A tyrosine sits on a helix of YoeB, a putative mRNA interferase from Bacteroidota, at a site that also takes in a second helix and a strand near the start of the chain. The binder designed against this site is a nanobody.

The target sequence: MYEVVLSKEAIEDYRELKHSHNAAFTKRIDRMLHQLEDTPTQGIGQPEPLKHQRSGYWSRRIDRPNRLVYRIDDETMTVRVESLIGHYED

The starting nanobody: QVQLVESGGGLVQAGGSLRLSCAASGSTSTLLTMGWYRQAPGKQRELVAVITLFGSTEYADSVEGRSTISSDNAKNTVYLQLSSLKPEDTAVYYCNAGVGLRPRLHGPGNYWGQGTQVTVSS

Every structure here is a model, and every verdict on binding is computed from one rather than measured. Numbering runs sequentially along each chain, without an antibody scheme.

That tyrosine is Tyr14, and the nanobody's CDR2 loop rests against it. CDR1 covers target Leu6, Lys8 and Ile11, while CDR3 runs along the strand and forms salt bridges with target Glu3 and Glu37.

The first round brings Leu53→Phe, Phe54→Leu, Val99→Leu and Gly109→Ser. In CDR2, Leu53 touches target Tyr14 and Arg15, and Phe54 touches Tyr14, Asp30, Leu33 and His34. In CDR3, Val99 grazes the strand and Gly109 has no lasting contact. Predicted affinity rises, and this becomes the current lead. Phe53 adds target Leu6 and Ile11, Leu54 gives up Leu33, and Ser109 hydrogen-bonds to Glu3. The ring may suit the hydrophobic patch beside position 53, though no single swap can take the credit.

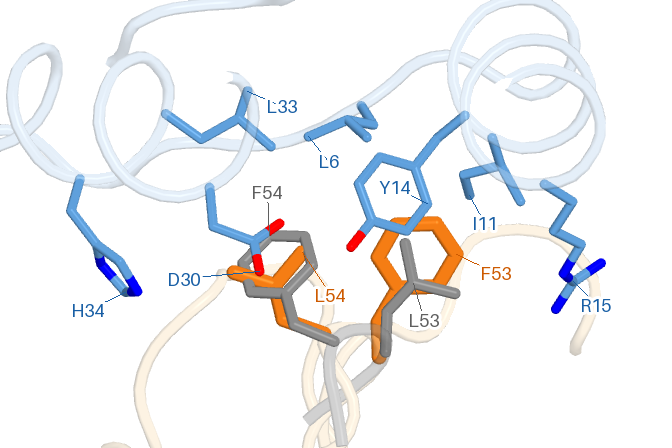
Phe54→Leu and Leu53→Phe, with old side chains in gray, new ones in orange, and target residues including Ile11, Tyr14 and His34 in blue. Throughout, dashed lines are the polar contacts of just the one model drawn; the text follows the consensus of the predictions, so the two can differ.

Next come Phe53→Leu, at that patch, and Arg102→Leu, at the salt bridge to target Glu37. The design ranks far lower than the current lead, and the model cannot place it reliably. Losing the ring, the charge pair or both could be responsible.

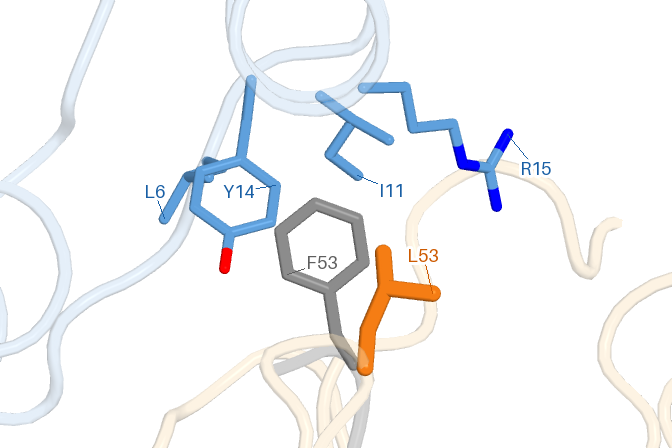
Phe53→Leu beside target Leu6, Ile11, Tyr14 and Arg15.

Round three pairs Leu99→Trp with Arg102→Lys. Leu99 brushes target Val4 and Val5, while Arg102 pairs with Glu37. Predicted affinity falls steeply, and no dependable binding geometry emerges. Lysine keeps the charge, so its shorter reach or the bulk of tryptophan may be the trouble.

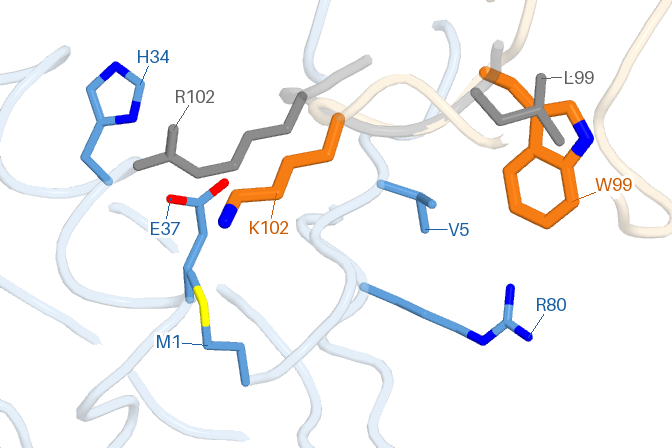
Arg102→Lys and Leu99→Trp near target Val5, His34 and Glu37.

Leu101→Ile changes a residue that lies against target Val4 and Leu33 and shares a backbone hydrogen bond with Val4. The swap is computed to be favorable and joins the current lead. Ile101 keeps those contacts and adds target His34 and Glu37. The two side chains are isomers, so shape is the likely reason: branching near the backbone suits an extended chain beside a strand.

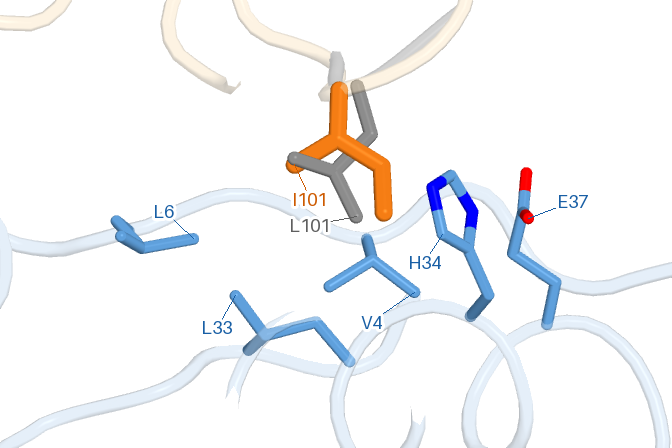
Leu101→Ile among target Val4, Leu33, His34 and Glu37.

Round five tries Leu54→Ile and Leu99→Met. Leu54 now touches target Tyr14 and His34, and Leu99 skims the strand. The pair ranks lower and is dropped. Ile54 loses His34 while gaining a backbone hydrogen bond to target Lys18, and binder Thr30 and Phe53 both slip off target Ile11. Met99 touches as lightly as leucine did, so a shift in CDR2 is a plausible cause.

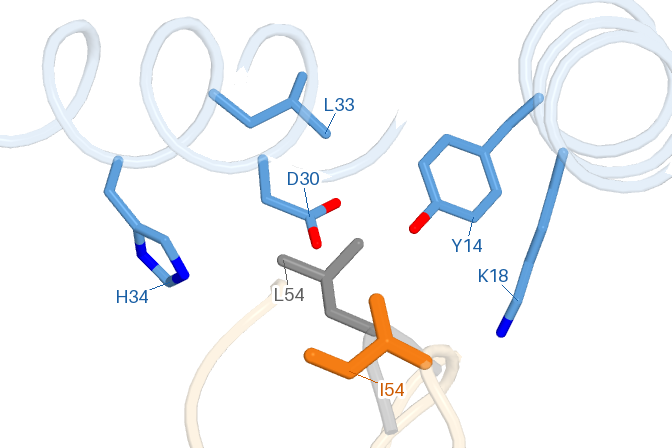
Leu54→Ile with target Tyr14, Lys18 and His34.

Gly100→Val puts a side chain where the binder makes only glancing contact with target Glu3, Val4 and Val5. Predicted affinity falls sharply, leaving no trustworthy model of the complex. The loop may pass too close to the strand for valine to fit.

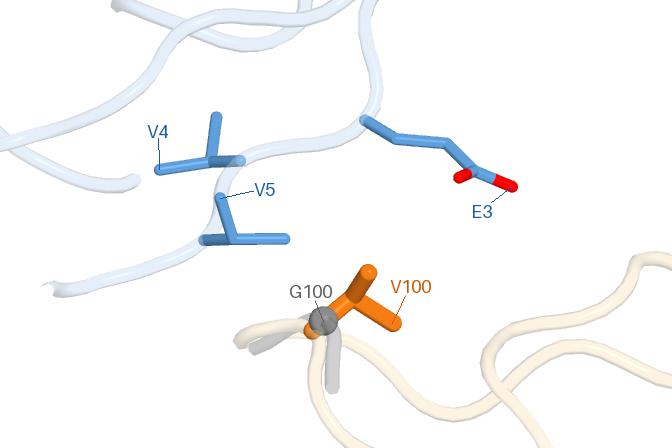
Gly100→Val next to target Glu3, Val4 and Val5.

Gly100→Arg replaces the same strand-facing glycine with a long, positive side chain. This is computed to be strongly unfavorable, again without a reliable placement. Even a charge complementary to target Glu3 does not help, suggesting that the position needs glycine's small size or backbone freedom.

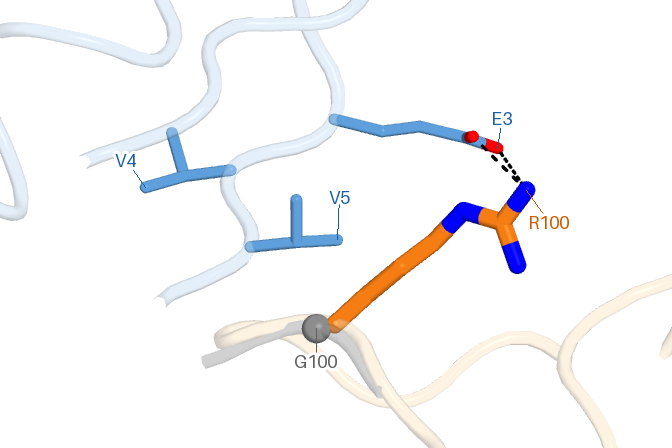
Gly100→Arg next to target Glu3, Val4 and Val5.

Round eight makes Ser56→Pro in CDR2 and Gly107→Ser in CDR3. Neither old residue touches the target consistently. The design ranks far higher and takes over as the current lead. Ser107 hydrogen-bonds to target Glu3, and binder Phe53 picks up Leu6 again. Pro56 still has no stable contact but might stiffen its loop, so either swap, or both, could explain the gain.

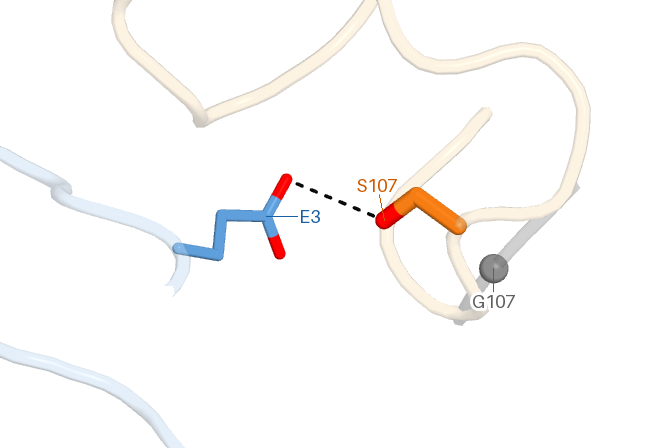
Gly107→Ser beside target Glu3.

Leu54→Asp and Leu99→Ile follow. In the current lead, Leu54 rests on target Tyr14, Leu33 and His34, and Leu99 on Val5. Predicted affinity falls a long way. Ile99 keeps its contact. Asp54 hydrogen-bonds to target His34 but sits close to the negative Asp30, and binder Phe53 loses Ile11 and Arg15. Charge repulsion and lost hydrophobic packing probably outweigh the new bond.

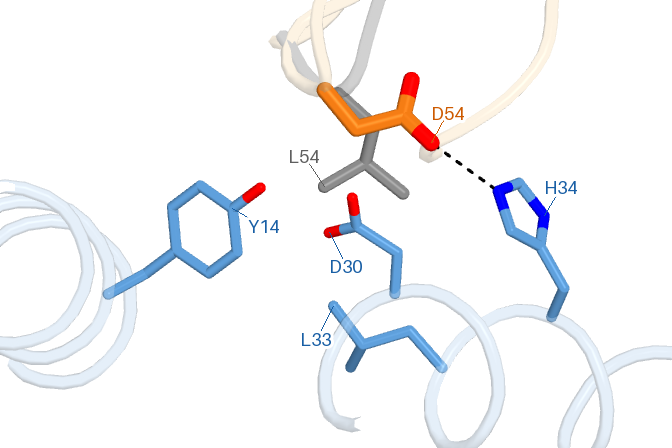
Leu54→Asp among target Tyr14, Asp30, Leu33 and His34.

Round ten combines Phe53→Arg and Ile101→Phe. Phe53 covers target Leu6, Ile11, Tyr14 and Arg15, while Ile101 fits among Val4, Leu33, His34 and Glu37. The result ranks far lower, with no convincing docked arrangement. Arginine would bring a like charge toward target Arg15, and a ring at 101 may be too large.

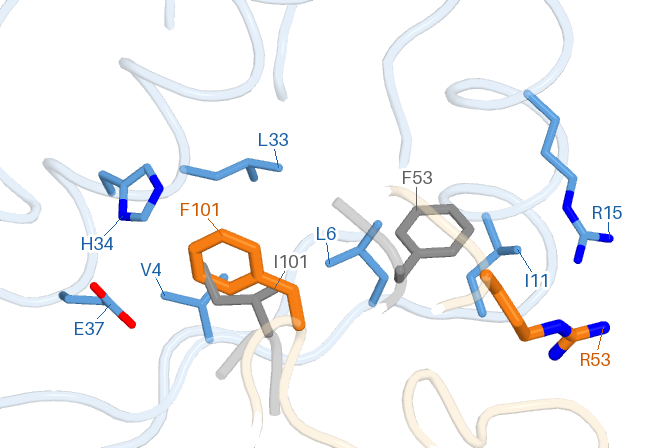
Ile101→Phe and Phe53→Arg with target Val4, Ile11, Arg15 and Leu33.

Leu99→Gln and Gly100→Asn alter the leucine on target Val5 and the glycine skirting the strand. Together they are computed to be highly unfavorable. Asn100 contacts target Glu3 and hydrogen-bonds to the Val4 backbone, but Gln99 only grazes the strand. Binder Phe53 also loses target Arg15, and Ile101 loses His34. The local gains appear to come at the expense of the wider fit.

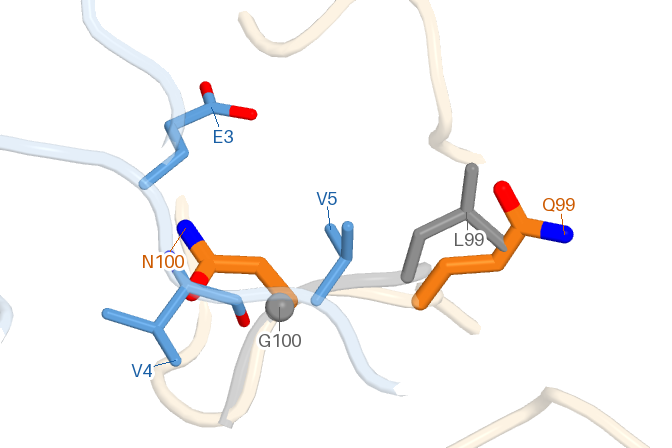
Gly100→Asn and Leu99→Gln along target Glu3, Val4 and Val5.

Round twelve changes that glycine and the partner of target Glu37, through Gly100→Leu and Arg102→Ser. There is a large fall in predicted affinity. Leu100 leans on target Glu3, and Ser102 hydrogen-bonds to Glu37. A neutral hydrogen bond is probably a poor substitute for the salt bridge, and leucine may strain the loop.

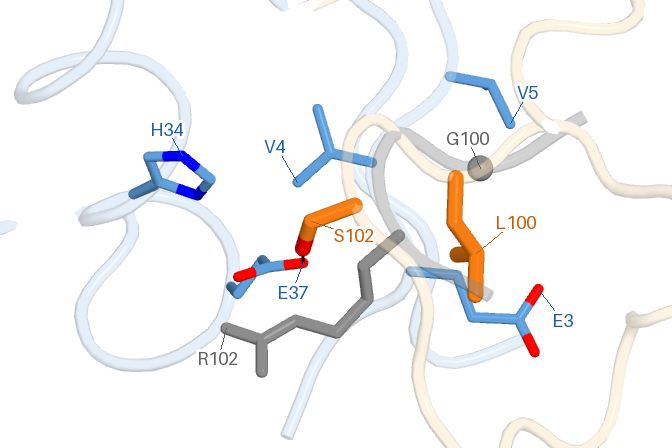
Arg102→Ser and Gly100→Leu near target Glu3, Val4 and Glu37.

Phe53→Leu and Ile101→Leu restore starting residues, one on the patch around target Ile11 and one between Val4 and His34. This design ranks far below the current lead. Leu53 holds only target Tyr14, Leu101 loses His34 and Glu37, and binder Arg104 gives up contacts with Tyr2 and Glu3. The leucines seem to fill both spaces less completely.

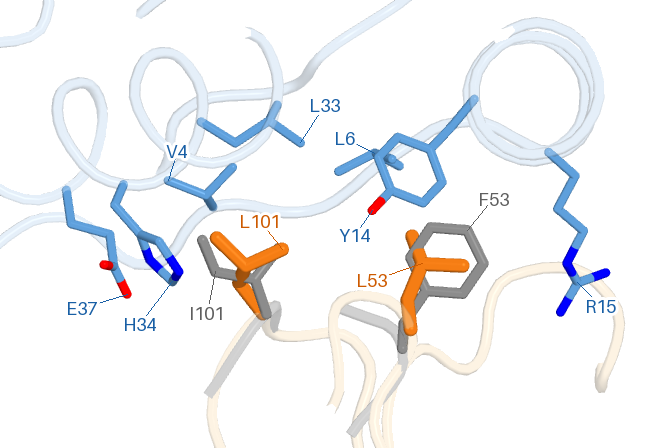
Ile101→Leu and Phe53→Leu with target Val4, Tyr14, His34 and Glu37.

Round fourteen introduces Gly100→Tyr beside the target strand and Arg102→Lys opposite target Glu37. Predicted affinity falls heavily, and the model settles on no clear binding mode. Crowding by tyrosine would fit the earlier results at 100, so lysine's own effect stays unknown.

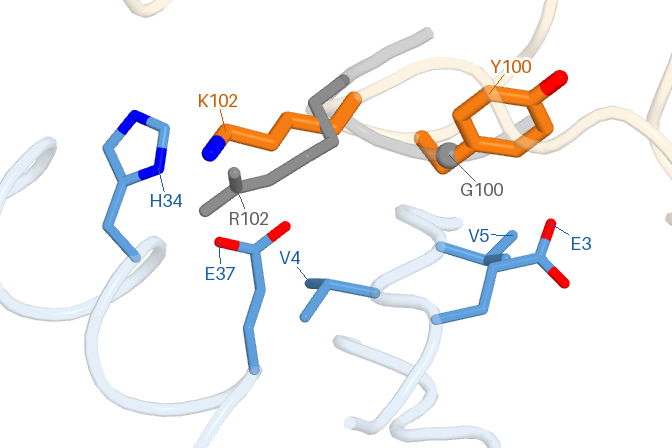
Arg102→Lys and Gly100→Tyr near target Glu3, Val5 and Glu37.

Leu54→Phe, on its own, enlarges the side chain touching target Tyr14, Leu33 and His34. It is computed to be unfavorable. Phe54 trades His34 for target Leu6, which binder Phe53 then loses. The neighboring rings may be competing for the same surface.

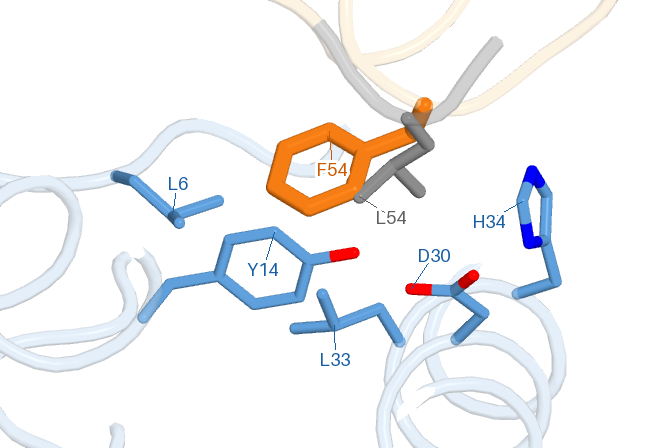
Leu54→Phe among target Leu6, Tyr14, Leu33 and His34.

Round sixteen makes Phe53→Leu, Leu54→Phe, Ile101→Leu and Pro108→Ser. The first three old residues pack against the target helices, whereas Pro108 has no regular contact. The combination ranks much lower. Leu101 keeps isoleucine's contacts this time, and Phe54 reaches target Leu6 and forms a backbone hydrogen bond to His34. But Leu53 retains only Tyr14, and binder Thr30 loses Ile11, so thinner coverage of that patch is a likely contributor.

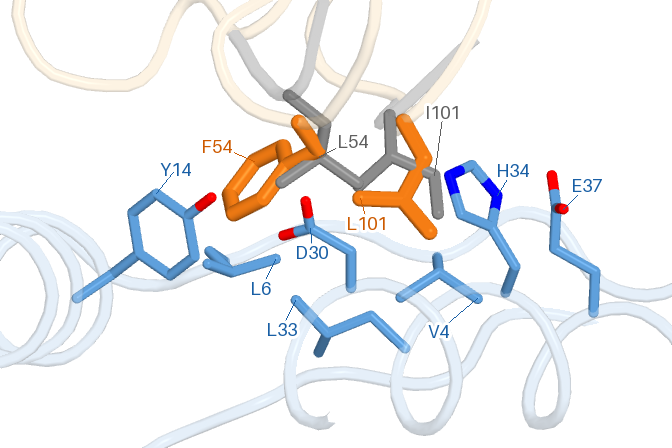
Ile101→Leu and Leu54→Phe with target Val4, Leu6, Tyr14 and His34.

The best design overall is the lead from round eight, which ranks far above the start in predicted affinity. It carries Leu53→Phe, Phe54→Leu, Ser56→Pro, Val99→Leu, Leu101→Ile, Gly107→Ser and Gly109→Ser.

Its sequence: QVQLVESGGGLVQAGGSLRLSCAASGSTSTLLTMGWYRQAPGKQRELVAVITFLGPTEYADSVEGRSTISSDNAKNTVYLQLSSLKPEDTAVYYCNAGLGIRPRLHSPSNYWGQGTQVTVSS

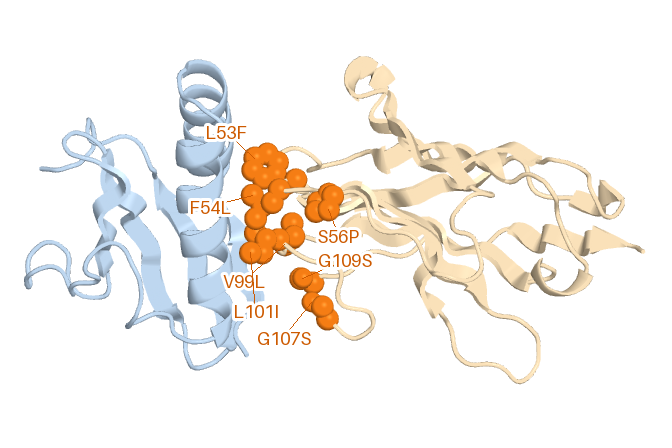
The whole final complex, with the target in pale blue, the binder in pale orange, and side chains that differ from the start as orange spheres.

The predictions favor a closely fitted hydrophobic center. Binder Phe53 spans target Leu6, Ile11, Tyr14 and Arg15, supported by Thr30 and Leu32 from CDR1. A medium-sized leucine suits position 54, and isoleucine suits 101, where the backbone bonds to target Val4. Around that center, the favored design meets acidic residues with polar partners: binder Arg102 at target Glu37, and Arg104, Ser107 and Ser109 at Glu3. Single swaps support the choices at 54, 100 and 101, while those at 53, 56, 99, 102, 107 and 109 rest on combined changes.

The predictions also favor keeping glycine at 100, since every design with a side chain there ranks far lower. They argue against giving up the ring at 53 or the arginine at 102, and against putting a second ring or a negative charge at 54.